A lone phenylalanine supplied the only aromatic side chain in this site, a largely helical surface of the MobC family plasmid mobilization relaxosome protein from Bacillota. All structures here were computed, and every verdict on binding was a prediction drawn from a modelled interface, not a measurement.

The target sequence: MIKIEKNKRLICRVSEKEYEKFEKLVEKSKLTKSEFMRKSILKKKIIVIEDIKDLTIELRRIGNNLNQLTRAVNAVEVKEIRELKEIKENLSITFDEVIKALEKVNK

The starting 80-residue minibinder: MSERAKRVLRAMERLEKKKPDEISPEDIADLREIFDFPLDNIDAAIAALAANPDAKLSGSPAGDFLESFGAYFKLLAEQQ

The two are predicted to dock like this:
């Protein structure tokens, strides 16, 4: 019987303040540091805009997310405030990453 | 339609014809305002549902704007 093990390590340096913030987040999560890092890294969307087509792809995704949200709200399919807050948070993160990517290109 | 909504739509029309490499720092500031407006309307929808869980957002100013904004942004992306 073959078991799949986690046998690779990821290493990065962090500041003292970054480590303190990380420990607080791990404590709130009730996960181990390893599980918290794994879930955070594997779930986090990272937007890199290196050329014009990458920006167009992200704009299309934003439009689709807004359209889906608007249709769900108008059809009364989204009645829970929690779902609206989650959608808003995801859109806000995406918007911030688009702005950051544009600022990096224009510097 | 509110004055803010008119201003946002005019900014979107101005930016829709630009390519990504034509986006200036001033255009980035306009994009921040364009992005904030739908988030504020989602907050308005949240507030309406918190006040009345049976509220209908169809036909409301917030719901109508979010639908139009989503459709417009989708159209903008297709022109690229």

That phenylalanine, target Phe95, lay against Phe35, Pro38 and Leu39 of the binder's helix 2, while helix 3 ran along the target from Leu59 to Thr70. Each new design was made from the working design, the best so far, and its substitutions were carried forward only where noted.

The first design changed loop residue Ile23 to Thr and, in helix 2, Ile46 to Val and Ala50 to Tyr. Ile23's backbone had hydrogen-bonded to target Asn106, Ile46 had rested on target Ile81, Leu84 and Lys85, and Ala50 had grazed that Ile81. Together, the substitutions loosened predicted binding. No reliable pose emerged to show why.

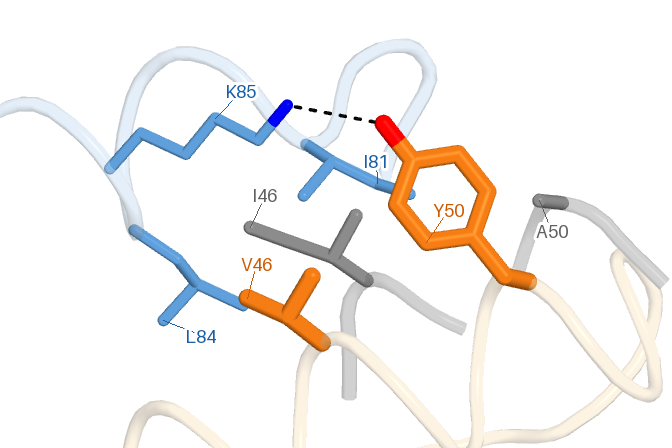
Ile46 to Val and Ala50 to Tyr near target Ile81, Leu84 and Lys85, with old side chains gray, new ones orange and target residues blue. In every panel, a dashed line is a polar contact in that particular model; a bond that most other predictions lack is treated as absent in the text.

Next came Leu39 to Phe, Leu66 to Ile and Phe73 to Tyr. Leu39 had touched target Lys88, Ser92 and Phe95; in helix 3, Leu66 had hydrogen-bonded through backbone to target Thr70, and Phe73 had covered target Leu59 and Ile62. Carrying these, the binder was severely impaired in predicted binding. Its placement was uncertain, though a rigid ring at 39 might have crowded the site.

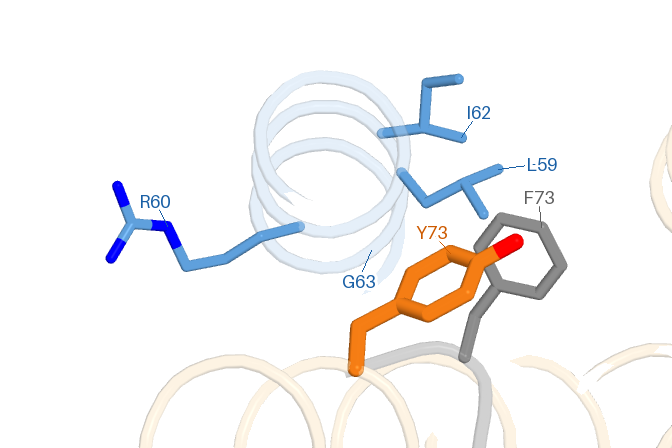
Phe73 to Tyr beside target Leu59, Arg60, Ile62 and Gly63.

Asp43 to Tyr, Leu66 to Met and Gly70 to Asp replaced the salt-bridge partner of target Lys88, a neighbour of target Thr70, and a glycine skimming target Gly63, Leu66 and Asn67. The prediction, in summary, was a large setback. Without a dependable model, losing the charge pair was only one plausible cause.

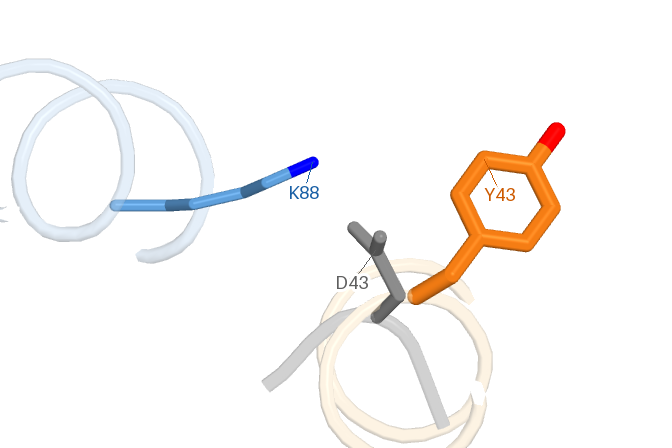
Asp43 to Tyr by target Lys88, superposed on the earlier pose.

Arg32 to Ile removed a helix 2 side chain that lay on target Ile99 and paired with its Glu103. Alongside came Phe69 to His, against target Leu66, and Lys74 to His, near target Asn64. Engineered into the working design, they weakened predicted binding. The geometry was unresolved, but isoleucine could not have kept the salt bridge.

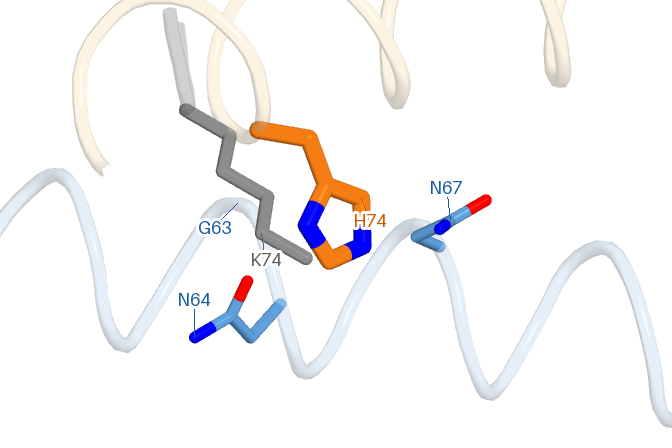
Lys74 to His near target Gly63, Asn64 and Asn67.

Phe35 to Met, Leu57 to Lys and Phe73 to Gln followed. Phe35 had nestled among target Phe95, Val98 and Ile99, loop residue Leu57 against target Val73, and Phe73 against target Leu59 and Ile62. This binder was impaired in computed binding. It could not be placed reliably; reduced hydrophobic burial was a possible reason.

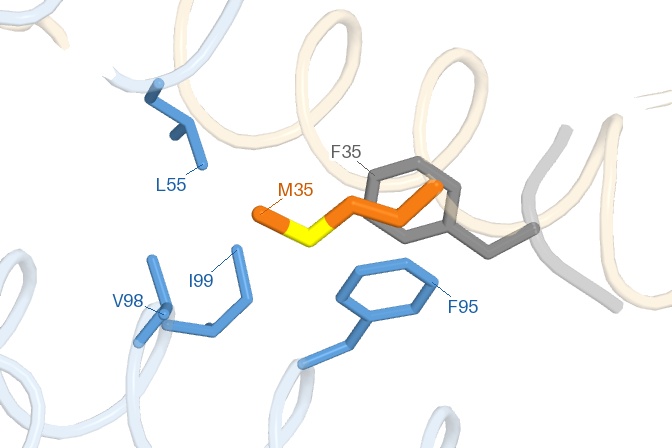
Phe35 to Met among target Leu55, Phe95, Val98 and Ile99.

Phe35 to Tyr revisited that patch, with Ala45 to Leu, at the edge of target Leu84, and Ala77 to Leu, over target Leu59 and Arg60. The computed result was a setback. In a shifted pose, Tyr35 kept the same partners, Leu45 reached target Leu84, and Leu77 retained only target Arg60. Added bulk may have displaced the helices.

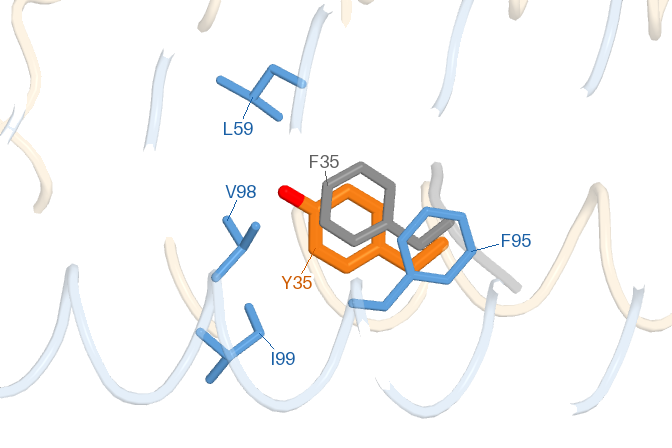
Phe35 to Tyr with target Leu59, Phe95, Val98 and Ile99.

Asp43 to Glu, Leu49 to Ile and Leu57 to Ile altered the bridge to target Lys88, a glancing contact around target Ile81, and the packing on target Val73. They loosened modelled binding. No trustworthy pose explained the cost of such conservative substitutions.

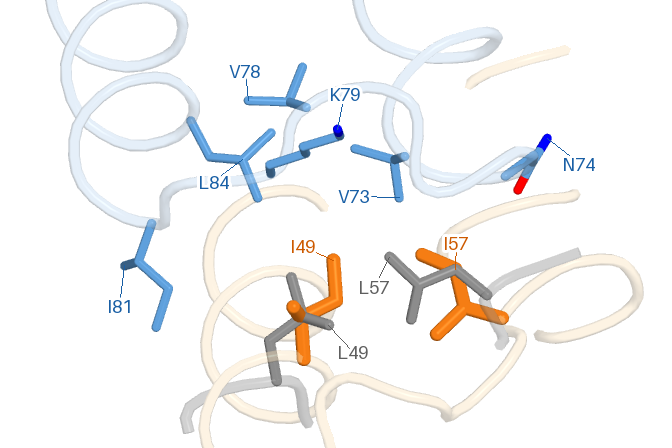
Leu49 to Ile and Leu57 to Ile near target Val73, Val78, Ile81 and Leu84.

Leu39 to Phe, Leu57 to Asn and Phe69 to Met changed residues resting on target Phe95, Val73 and Leu66, respectively. With them, the binder was predicted to bind far more weakly. Its contacts were undetermined, but crowding at 39 or polarity at 57 could have contributed.

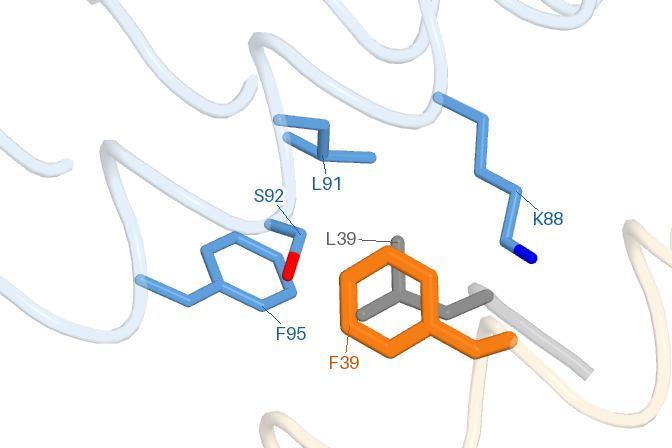
Leu39 to Phe beside target Lys88, Leu91, Ser92 and Phe95.

Ile23 to Leu, at the backbone link to target Asn106, came with Gly63 to Val, near target Thr70, and Phe69 to Ile, on target Leu66. The predicted outcome was an improvement, and this became the working design. Leu23 kept the hydrogen bond and added packing on target Leu102, while binder Glu22 gained a backbone bond to Asn106. Val63 and Ile69 made only light contact, and binder Pro20 left target Ile52. A better-seated loop seemed the likeliest reason, though no substitution was tested alone.

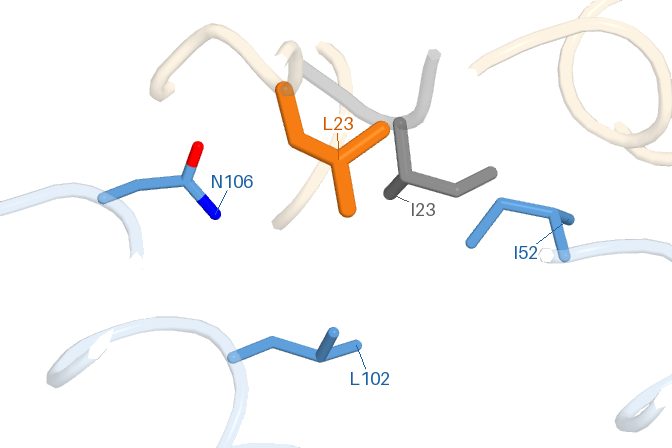
Ile23 to Leu with target Ile52, Leu102 and Asn106, the old binder superposed on the new pose.

Glu16 to Gln and Leu76 to Ile, at positions without steady contacts, accompanied Leu39 to Phe, where leucine now also touched target Leu91. The substitutions greatly loosened predicted binding. No pose was credible, but Phe39 had recurred in similarly poor designs, strengthening the suspicion of crowding.

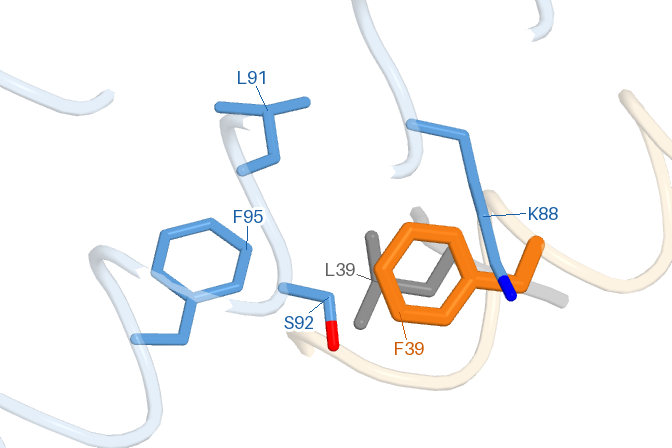
Leu39 to Phe on the earlier pose, among target Lys88, Leu91, Ser92 and Phe95.

Asp21 to Glu, Ile42 to Val and Leu57 to Met came next. Asp21 had brushed target Val105 and Asn106, Ile42 had sat against target Leu66, Leu84 and Lys88, and Leu57 against target Val73. Carrying these, the binder was impaired in modelled binding. Val42 kept only Lys88, Met57 scarcely reached Val73, and binder Glu22 lost its backbone bond. Thinner packing probably outweighed binder Pro20's new contact with target Leu102.

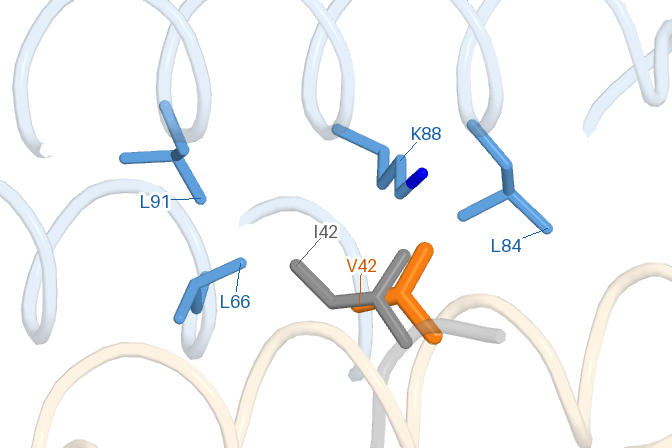
Ile42 to Val among target Leu66, Leu84, Lys88 and Leu91.

Lys18 to Phe, Arg32 to Tyr and Phe73 to Trp replaced an unengaged loop residue, the partner of target Glu103, and a ring now on target Leu66. The prediction was a major setback. The arrangement was uncertain, leaving the missing salt bridge and extra bulk as conjectures.

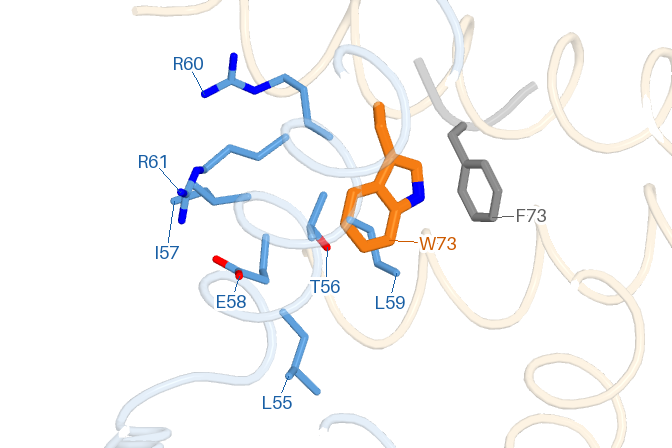
Phe73 to Trp on the earlier pose, beside target Leu55 through Arg61.

Phe35 to Trp and Leu39 to Asn changed neighbours of target Phe95, and Ile69 to Trp a residue grazing target Leu66. Built into the working design, they sharply weakened predicted binding. No secure pose resulted; perhaps the hydrophobic cluster around Phe95 was disrupted.

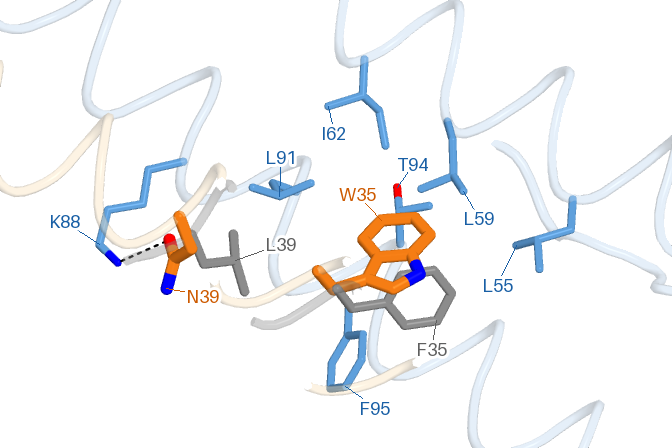
Phe35 to Trp and Leu39 to Asn near target Leu59, Lys88, Leu91 and Phe95.

Leu39 to Ile and Ile42 to Glu, both against target Lys88, were joined by Glu67 to Arg, on target Thr70. This binder was heavily impaired in computed binding. Its contacts could not be assigned, although burying a charge at 42 among the target's leucines would probably be costly.

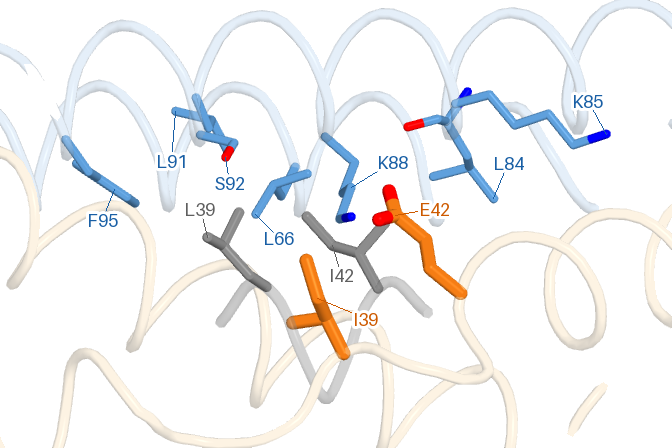
Ile42 to Glu and Leu39 to Ile on the earlier pose, with target Leu66, Leu84, Lys88 and Phe95.

Met12 to Gln and Glu16 to Asp changed helix 1 residues lacking steady contacts, and Gln80 to Met a terminus brushing target Lys53. Overall, the predicted change was neutral. The pose moved: Gln12 hydrogen-bonded to target Arg60, Asp16 to target Thr56, and Met80 met target Ala101 and Leu102. Apparently one arrangement had been traded for a comparable one.

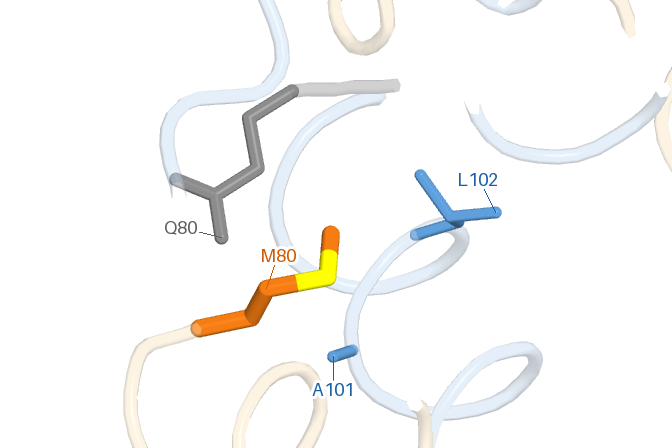
Gln80 to Met by target Ala101 and Leu102, the old binder superposed on the new pose.

Met12 to Gln returned with Pro38 to Tyr, on target Phe95, and Leu49 to Ile, on target Ile81. These preserved predicted binding. As the binder shifted, Gln12 stayed unengaged, Tyr38 only skimmed Phe95, and Ile49 added target Val73, so gains and losses may have cancelled.

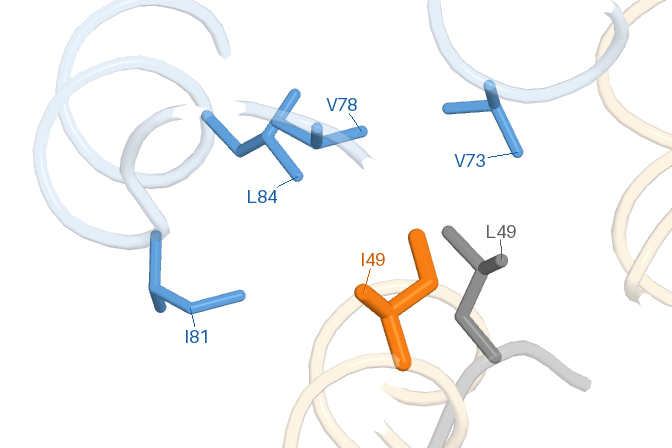
Leu49 to Ile among target Val73, Val78, Ile81 and Leu84.

Ile28 to Trp replaced a helix 2 residue on target Ile99 and Glu103, alongside Ser58 to His, then without steady contact, and Gly70 to Asn, near target Gly63. Carrying them, the binder was predicted to bind less well. Trp28 met target Leu102 and Glu103, and Asn70 hydrogen-bonded to target Asn67, but binder Glu22 and Leu23 lost their backbone bonds to target Asn106. The indole may have pushed the loop away.

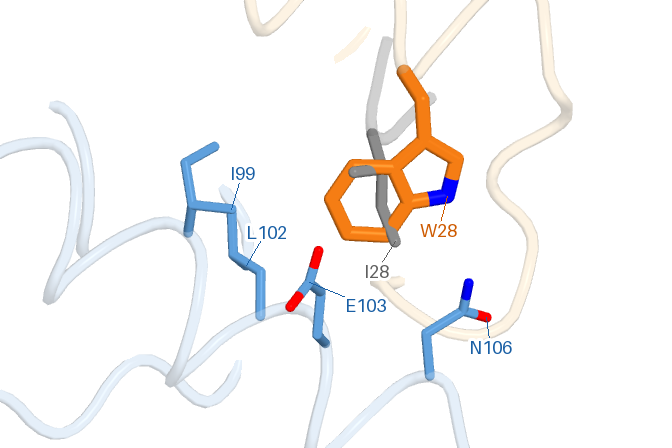
Ile28 to Trp with target Ile99, Leu102, Glu103 and Asn106.

Lys18 to Arg, Phe73 to Tyr and Ala77 to Glu altered a free loop residue, the ring on target Leu66, and a methyl near target Thr56, Leu59 and Arg60. The computed effect was neutral. In a shifted pose, Arg18 grazed target Ile52, and neither Tyr73 nor Glu77 held a steady contact. The contacts did not explain this tolerance.

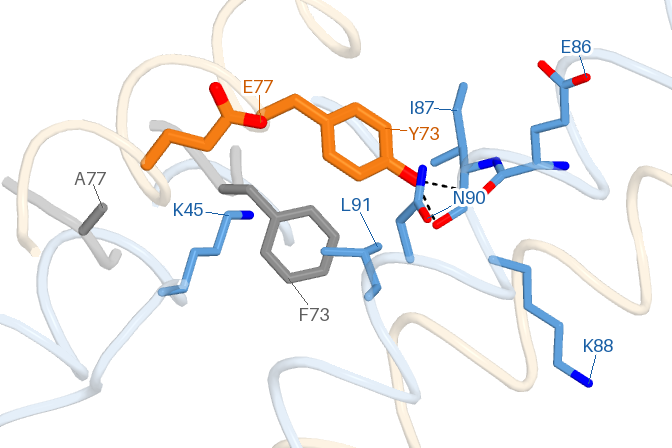
Phe73 to Tyr and Ala77 to Glu with target Lys45, Ile87, Lys88 and Leu91, the old binder superposed on the new pose.

Pro20 to Leu, Asp21 to Ser and Ala45 to Val followed. Pro20 had touched target Ile49 and made a backbone bond to target Asn106, Asp21 had brushed target Val105 and Asn106, and Ala45 had no steady partner. The substitutions greatly tightened predicted binding and were kept. Leu20 retained the bond and lay on target Leu102, Ser21 met target Ile52, and Val45 reached target Val73. Binder Phe35, Leu49 and Glu67 gained target Leu59, Val78 and Asn74, respectively, while Leu39 lost target Leu91. Better packing at both ends of the interface probably helped, though individual contributions were not separable.

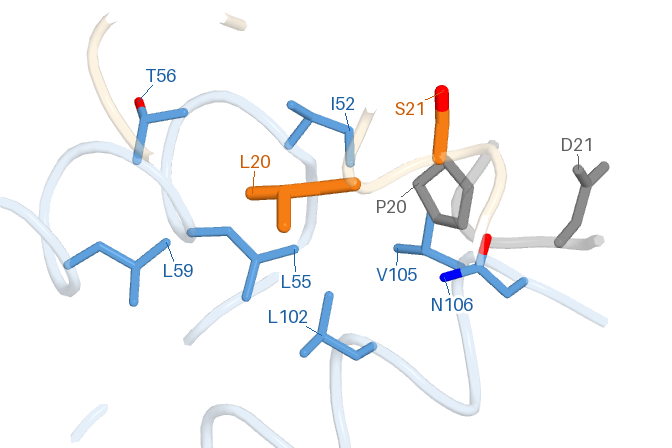
Pro20 to Leu and Asp21 to Ser near target Ile52, Leu102 and Asn106, the old binder superposed on the new pose.

That design was the best overall, with a confidently modelled interface and far better predicted binding than the start. It carried Pro20 to Leu, Asp21 to Ser, Ile23 to Leu, Ala45 to Val, Gly63 to Val and Phe69 to Ile.

Its sequence: MSERAKRVLRAMERLEKKKLSELSPEDIADLREIFDFPLDNIDAVIAALAANPDAKLSGSPAVDFLESIGAYFKLLAEQQ

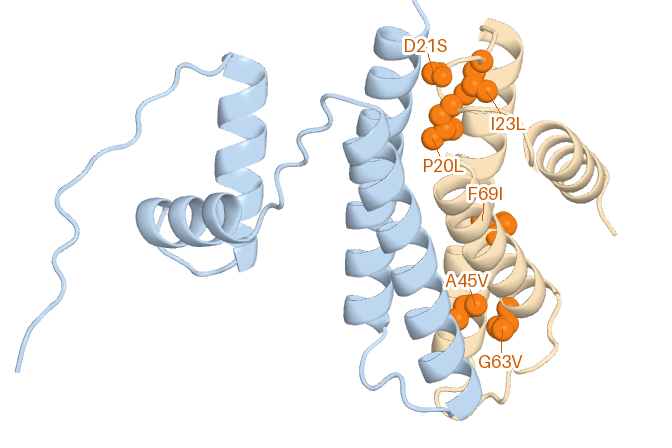
The final complex, with the target pale blue, the binder pale orange and side chains differing from the start as orange spheres.

The predictions favored a preserved hydrophobic centre with modest aliphatic additions at its ends. On the binder, that meant Phe35 and Leu39 around target Phe95, isoleucines at 28, 42 and 46, and Arg32 and Asp43 paired with target Glu103 and Lys88. At one end, they favored leucines at 20 and 23 against target Leu102, with the loop's backbone bonded to target Asn106; at the other, Val45 and Leu57 on target Val73. Helix 3 contributed Glu67 and Phe73, though one design tolerated tyrosine at 73.

Since substitutions always came in groups, the cautions remained inferences. The predictions ran strongly against every design that replaced binder Leu39, and also against those that altered Phe35 or Leu57, disturbed either salt bridge, shrank or charged position 42, or put tryptophan at 28.